The target was the N-terminal MTTase domain of the ribosomal protein uS12 methylthiotransferase RimO from Bacteroides fragilis.

Target sequence: KTIDIITLGCSKNLVDSEQLMRQLEEAGYDVTHDSEKPTGEIAVINTCGFIGDAKEESINMILEFAQEKEEGNLEKLFVMGCLSERYLKELAIEIPQVDKFYGKFNWKGLLQDLGKAYH

Starting nanobody, numbered sequentially along the chain: EVKLVESGGGLVQPGGSLRLSCAASGGAARRTGTGWYRQTPGKQRDLVADIWNDGTINYGDSVKGRFTISRDNTKNTVYLQMNSLKPEDTAVYYCARYFFLNLGGVETVISYWGQGTQVTVSS

Predicted structure:
């Protein structure tokens, strides 16, 4: 299984993404970082919404990958991080193609949902 | 990156017809619109027609009754049938796709545009 991890925004999000990638690699996934379009079956977008430009960038990336999922080029799409935490309920209503939104620092819940299912 | 692929422009005599096509997939967001804008030199882009994923259709005042927008979801394509064309319809026609999201009570709009196709109505 190949998982795309997309990291947006600040250096803290990169640290969080690097921890998630290490855990996924230990669980046997092939992990690709910051591809512009899906390369695997699963994508996780680690969002930032702290400032206006990062918010728009994060929304753009979510919509682009949601479109890829609707077209059948992606099986599962997950979104985490600051933007996801701040607008979790609203985003779930507005972009229903996303399989699950997680808050920031909830990458362990994501790992549980994915990693144990395959090992 | 959302990609919009336009076709169908060209030269036509007044009173003639053209059909524009835009390959655009369905809506990834609850409120997604796809449609057409046109621009003449020195002017802003004007709405020609759009169609929303809930079926709502809007037309610009100058094209009502002459142009028809439609969608083929099996081909992910939006069409603009342009009848009774006038010299005033001469413009570059752009396919556009918009996503509207209400986040924290603020409308956020994300727009994507095609490269444009020339429509010329002349004798």
């Amino acid at each position: 299984k190949t998982i795309d991890i997309i990291t947006l925004g600040c250096s803290k999000n990169l640290v969080d993404s690097e921890q998630l990638m290490r855990q996924l690699e230990e669980a046997g996934y092939d992990v690709t970082h910051d591809s512009e379009k899906p390369t695997g079956e699963i994508a996780v977008i680690n969002t930032c919404g702290f400032i206006g430009d990062a918010k728009e960038e994060s929304i753009n990336m979510i919509l682009e990958f949601a479109q890829e999922k609707e077209e059948g080029n992606l099986e599962k799409l997950f979104v985490m991080g600051c933007l996801s935490e701040r607008y979790l309920k609203e985003l779930a209503i507005e972009i229903p193609q996303v399989d699950k939104f997680y808050g920031k620092f909830n990458w362990k819940g994501l790992l549980q949902d994915l990693g144990k299912a395959y090992h | 990156e959302v990609k919009l692929v336009e076709s169908g422009g060209g030269l036509v005599q007044p009173g003639g017809s053209l059909r524009l096509s835009c390959a655009a997939s369905g809506g990834a967001a609850r409120r997604t619109g796809t449609g057409w804008y046109r621009q003449t030199p020195g002017k802003q882009r004007d709405l020609v027609a759009d169609i929303w994923n809930d079926g709502t259709i809007n037309y610009g005042d100058s094209v009502k009754g002459r142009f028809t927008i439609s969608r083929d979801n099996t081909k992910n394509t939006v069409y603009l049938q342009m009848n009774s064309l006038k010299p005033e319809d001469t413009a570059v026609y752009y396919c556009a796709r918009y996503f509207f999201l209400n986040l924290g009570g603020v409308e956020t709009v994300i727009s994507y545009w095609g490269q444009g196709t020339q429509v010329t109505v002349s004798s």

All structures and effects on binding described here were predicted by a model, and none was measured in the laboratory.

The first design carried L103R in the binder's CDR3 loop, where leucine lay against target residues I59, Y87 and L91. Predicted affinity fell relative to the starting design, which was retained. The variant could not be placed on the target with confidence, but a long, charged side chain probably suited this nonpolar patch poorly.

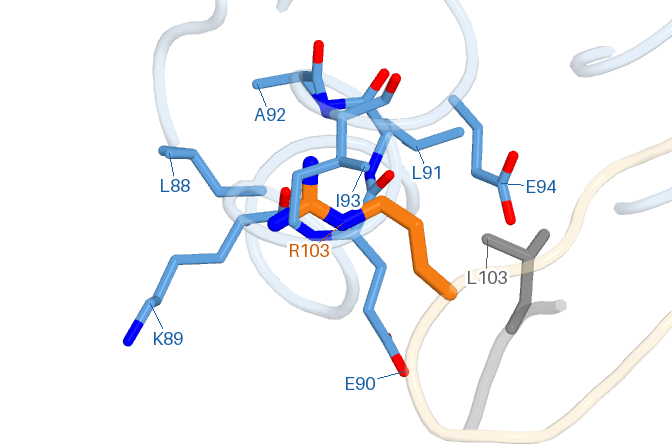
L103R is laid onto the earlier design's pose, with the old side chain in gray, the new one in orange and target residues, including E90, L91 and E94, in blue. Throughout, dashed lines are the polar contacts of just the one model drawn; a bond that most other predictions lack is treated as absent in the text.

Y112T replaced a CDR3 tyrosine that formed a hydrogen bond with target N60. This design ranked lower than the start and was set aside. Its binding geometry was uncertain. Threonine also has a hydroxyl group, but holds it much closer to the backbone, perhaps out of reach of N60.

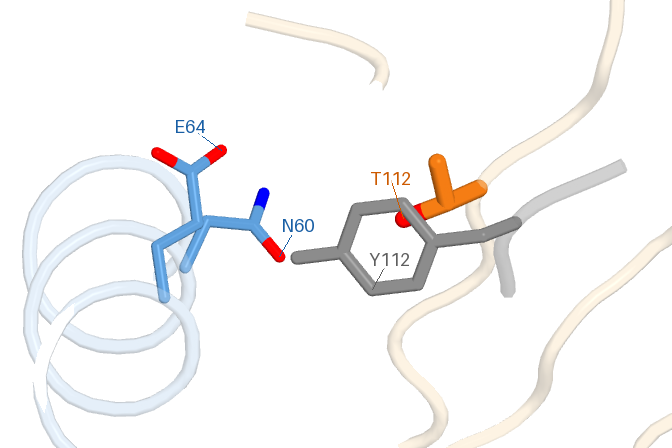
Y112T is shown with target residues N60 and E64.

In L103I, the binder leucine touching target I59, Y87 and L91 was exchanged for its isomer. Predicted affinity decreased, and no reliable pose emerged. Isoleucine is similarly hydrophobic but branches nearer the backbone, which suggested that shape mattered here as well as nonpolar character.

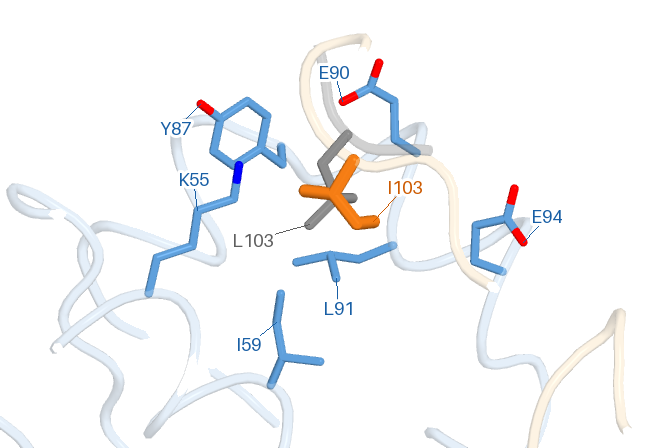
L103I is shown among target residues including I59, Y87, E90 and L91.

L103E presented a carboxylate in place of the same leucine and its contacts with target I59, Y87 and L91. The substitution was predicted to destabilize the complex, leaving the start as the best design so far. No dependable arrangement was obtained. Burying a charge against nonpolar residues is generally costly, and the nearby target E90 may have added repulsion.

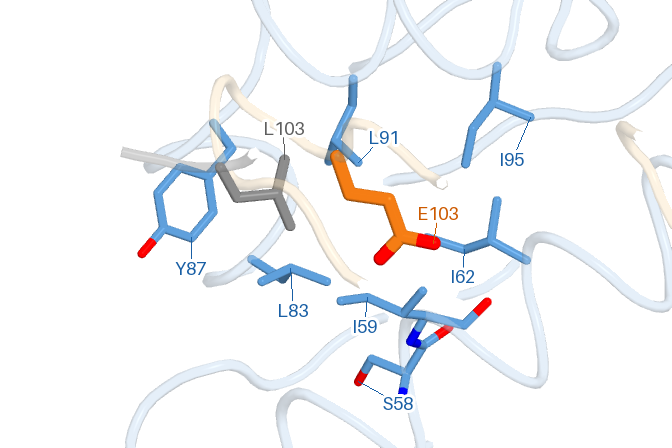
L103E is overlaid on the earlier design's pose near target residues including I59, Y87, L91 and I95.

F99P changed the CDR3 phenylalanine that rested on target L63. The design ranked lower than the start, and its placement was unresolved. Proline removes the aromatic surface and restricts the backbone, so either lost packing or an altered loop could have been responsible.

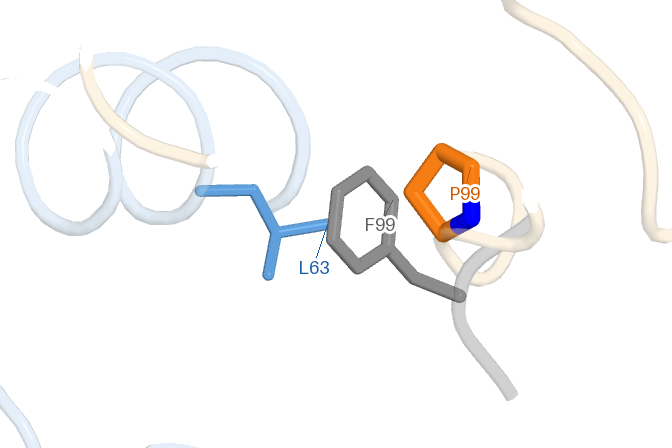
F99P is superimposed on the earlier design's pose beside target L63.

In CDR1, A28M was applied to an alanine that sat against target A66 and Q67. Predicted affinity fell, and the substitution was not kept. Without a trustworthy pose the cause remained tentative, but the close approach of this loop to the target helix may have left too little room for methionine.

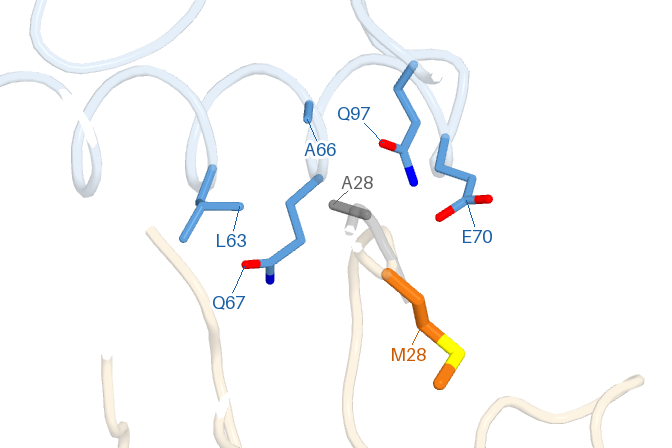
A28M is shown with target residues including A66, Q67, E70 and Q97.

N102T altered a CDR3 residue whose backbone was hydrogen bonded to target E94. The ranking was essentially unchanged, and the starting design remained in place. Threonine kept the bond, although binder A28 lost its packing against target Q67 and binder I110 lost that against target E56. An interaction made through the main chain plausibly depended little on which of these side chains was present.

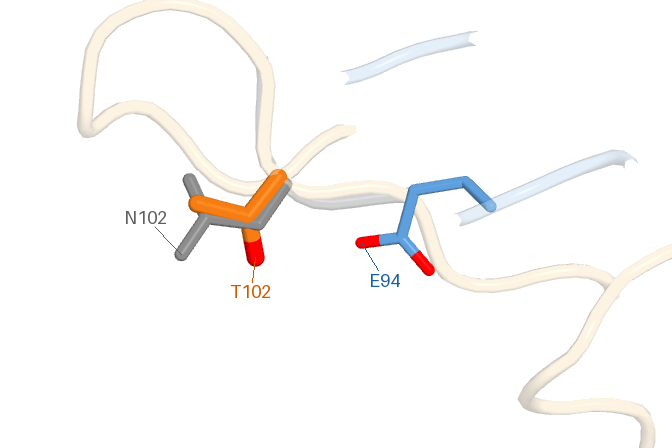
N102T is shown beside target E94.

I110Y replaced a CDR3 isoleucine that contacted E56, I59, N60 and L63 along a target helix. Predicted affinity rose, and this became the best design so far. The tyrosine packed against E56, I59 and L63 and added a hydrogen bond to E56. Elsewhere, packing was lost between binder S25 and target E71 and between binder L101 and target E94. The gain probably came from a ring that could cover the nonpolar part of the helix while offering a hydroxyl to its acidic neighbour.

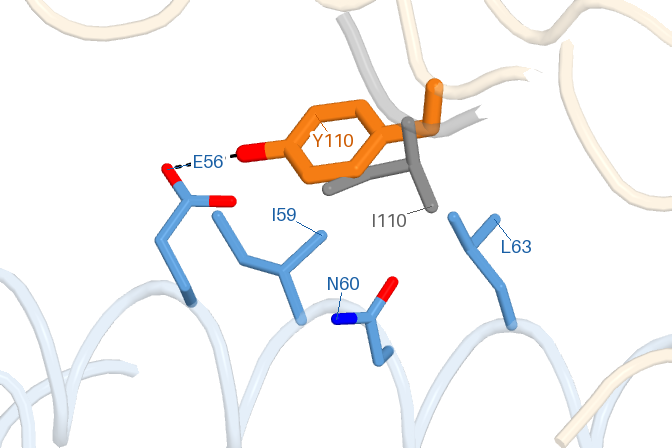
I110Y is shown against target residues E56, I59, N60 and L63.

With Y110 carried forward, L103A shortened the binder leucine, which now touched target I59, Y87, E90 and L91. Predicted affinity fell sharply. The model gave no reliable complex, but a single methyl group presumably could not fill the space that leucine had occupied.

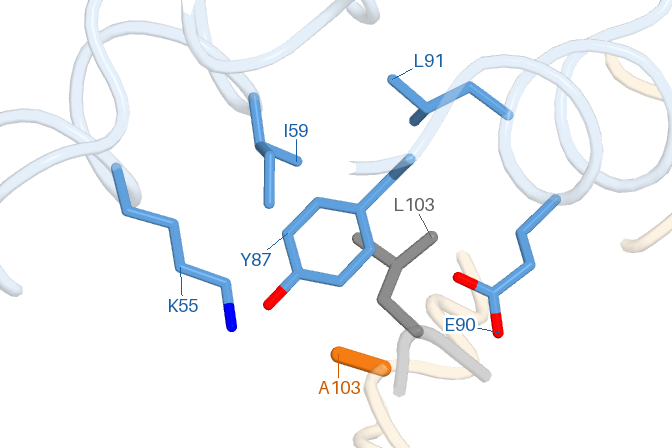
L103A is laid onto the earlier design's pose with target K55, I59, Y87, E90 and L91.

Y110N put a small amide in place of the binder tyrosine that bonded to target E56 and lay across E56, I59 and L63. The design ranked far lower than the best design so far, and its pose was uncertain. Asparagine can form hydrogen bonds, but it probably lacked both the reach and the nonpolar surface of tyrosine.

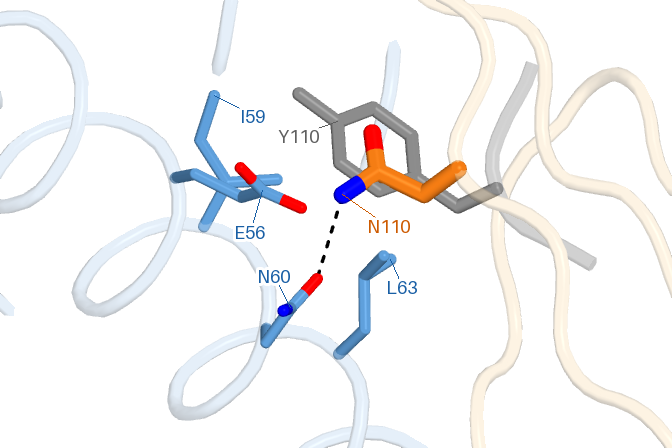
Y110N is shown with target E56, I59, N60 and L63.

F99L substituted an aliphatic side chain for the binder phenylalanine, which at this stage contacted target L63 and Q67. Predicted affinity decreased, so phenylalanine was retained. Leucine still touched L63 but not Q67. Binder V2 also lost its contact with target Q67, and binder G27 its backbone hydrogen bond to target E70, while binder L101 regained packing on target E94. Together with the proline result, this suggested that the broad ring helped seat the binder on the helix.

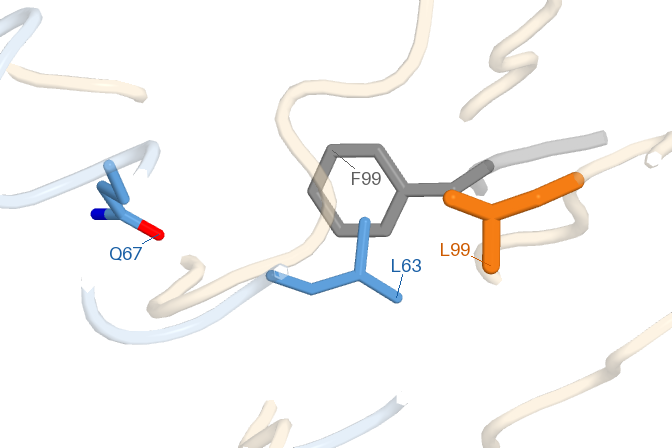
F99L is shown next to target L63 and Q67.

Y110V placed a small, branched hydrophobic residue where the binder tyrosine met target E56, I59 and L63. It was predicted to destabilize the complex severely, and no pose could be assigned with confidence. Valine has neither the length of tyrosine nor its hydroxyl. Since isoleucine and asparagine had also ranked below tyrosine, the position appeared to favor a large ring combined with a polar tip.

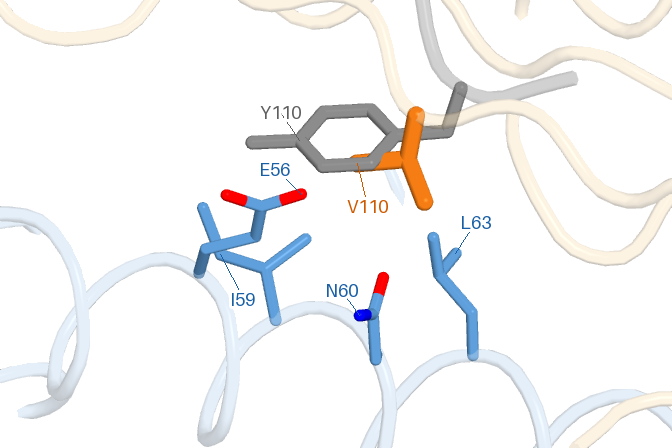
Y110V is shown facing target E56, I59, N60 and L63.

F100L changed a CDR3 phenylalanine that only grazed target E94. The design ranked higher and became the best design so far, now holding both L100 and Y110. Leucine made equally marginal contact with E94. However, binder S25 and the backbones of binder G26 and A28 gained hydrogen bonds to target Q67, while the bond from binder G27 to target E70 and the packing of binder F99 on Q67 disappeared. Direct contacts did not explain the improvement, which may have reflected a small shift in how the loops sat.

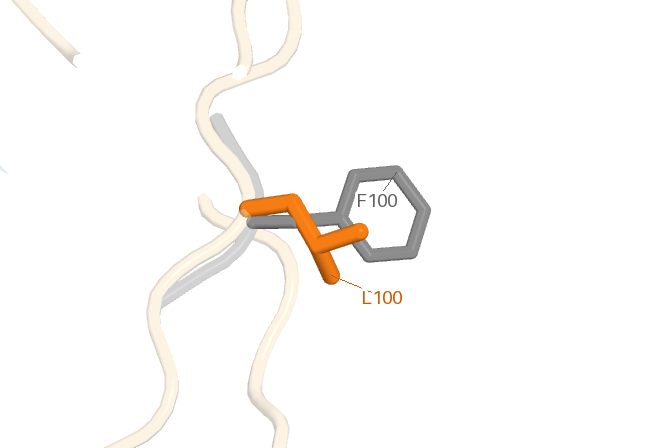
F100L is shown with no target residue close enough to be drawn.

A28H introduced an imidazole ring at the CDR1 alanine, which packed on target A66 and Q67 and bonded to Q67 through its backbone. Predicted affinity decreased greatly, and alanine was kept. Histidine lay against target E70 and Q97 instead. The hydrogen bonds from binder G26 to target Q67 and from binder Y110 to target E56 were lost, although binder L101 gained contact with target I59. As with methionine, the added bulk probably kept CDR1 from settling closely on the helix.

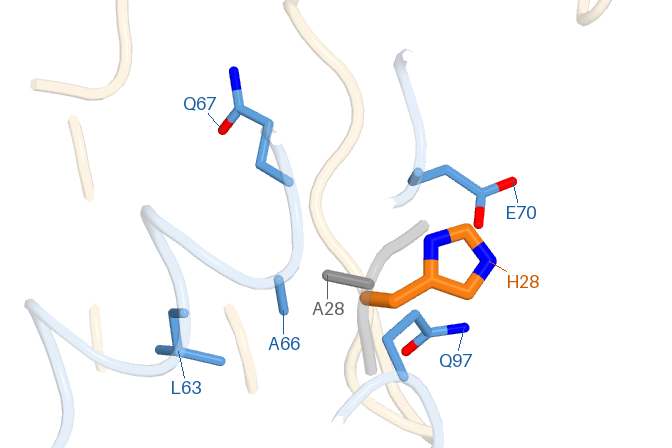
A28H is shown among target L63, A66, Q67, E70 and Q97.

G104L added a side chain to the CDR3 glycine whose backbone formed a hydrogen bond with target E90. This design ranked lower and was not carried forward. Leucine made contact with target Y87 and E90, but the backbone bond was gone and binder L103 no longer reached target I59. The new packing seemed a poor exchange for a loop conformation that glycine allowed.

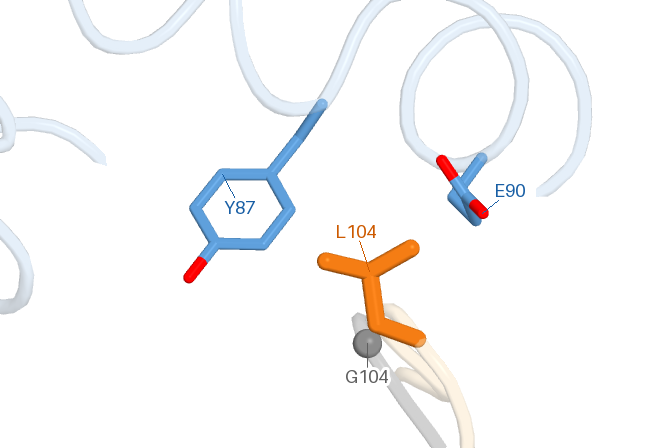
G104L is shown beside target Y87 and E90.

T34I replaced a CDR1 threonine that had no persistent contact with the target. Predicted affinity increased, and the substitution joined F100L and I110Y in the best design so far. Isoleucine likewise made no lasting contact, but the backbone of binder E1 gained hydrogen bonds to target E68 and E71, and binder A28 gained packing on target Q97. The effect was presumably indirect, perhaps arising from altered packing within the nanobody, and the contacts did not establish a mechanism.

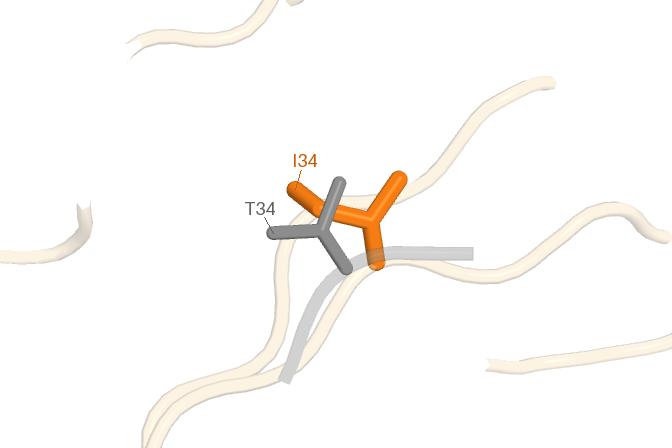
T34I is shown without target residues, none being near enough to draw.

L103Y placed a phenol ring where the binder leucine touched target I59, Y87, E90 and L91. Predicted affinity fell steeply, and leucine stayed. Tyrosine retained contact with Y87, E90 and L91 but reached target K55 instead of I59. Distant contacts changed too: the backbone of binder E1 bonded to target E64 rather than E68 and E71, binder V2 lost its packing on E64, and binder A28 and R30 gained hydrogen bonds to the backbone of target L63 and I93, respectively. The ring may have fitted the patch poorly enough to shift the whole binder, consistent with a preference for the size and shape of leucine.

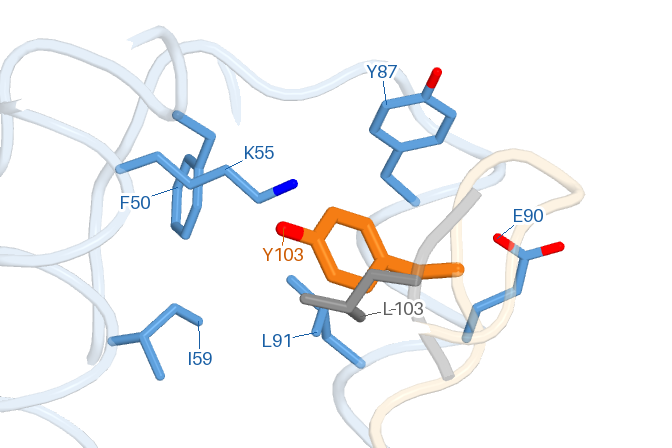
L103Y is shown with target residues including K55, I59, Y87, E90 and L91.

G26A added a methyl group to the CDR1 glycine whose backbone bonded to target Q67. Predicted affinity was about the same, and the substitution was not adopted. Alanine preserved the bond, suggesting that a small side chain was tolerated here but contributed little.

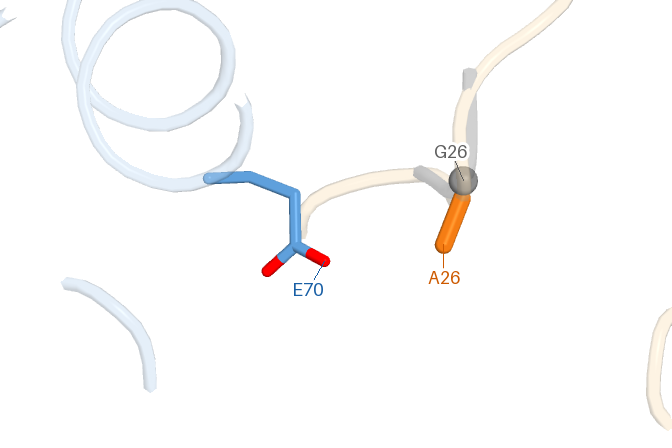
G26A is shown near target E70.

The best design overall combined T34I, F100L and I110Y. It ranked far higher than the start, and its interface was predicted with confidence.

Final nanobody sequence: EVKLVESGGGLVQPGGSLRLSCAASGGAARRTGIGWYRQTPGKQRDLVADIWNDGTINYGDSVKGRFTISRDNTKNTVYLQMNSLKPEDTAVYYCARYFLLNLGGVETVYSYWGQGTQVTVSS

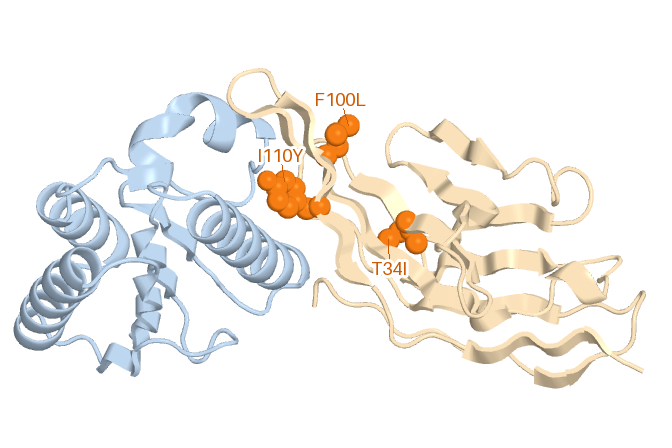
The whole final complex is shown with the target in pale blue, the binder in pale orange and the side chains that differ from the start as orange spheres.

Taken together, the predictions favored a binder whose CDR3 covered the target's nonpolar helical surface with closely fitted side chains. At binder position 103 they favored leucine, against target I59, Y87, E90 and L91, over charged, smaller, aromatic or differently branched residues. At position 110 they favored tyrosine, which spanned target I59 and L63 and bonded to E56. Phenylalanine was preferred at position 99, on target L63, and tyrosine over threonine at position 112, on target N60. Binder I34 and L100 were also favored, apparently for indirect reasons.

Polar contacts surrounded this core. Binder R30 and R31 formed salt bridges with target E94, and binder R97 with target E71, although these positions were never varied. Binder S25, G26 and A28 bonded to target Q67. Modest changes at binder positions 26 and 102, which bonded through the backbone, made little difference, whereas alanine at 28 and glycine at 104 were preferred to the larger residues tried. The predictions thus argued against adding bulk where the loops approached the target closely, shrinking the aromatic residues at 99, 110 and 112, or disturbing the leucine at 103.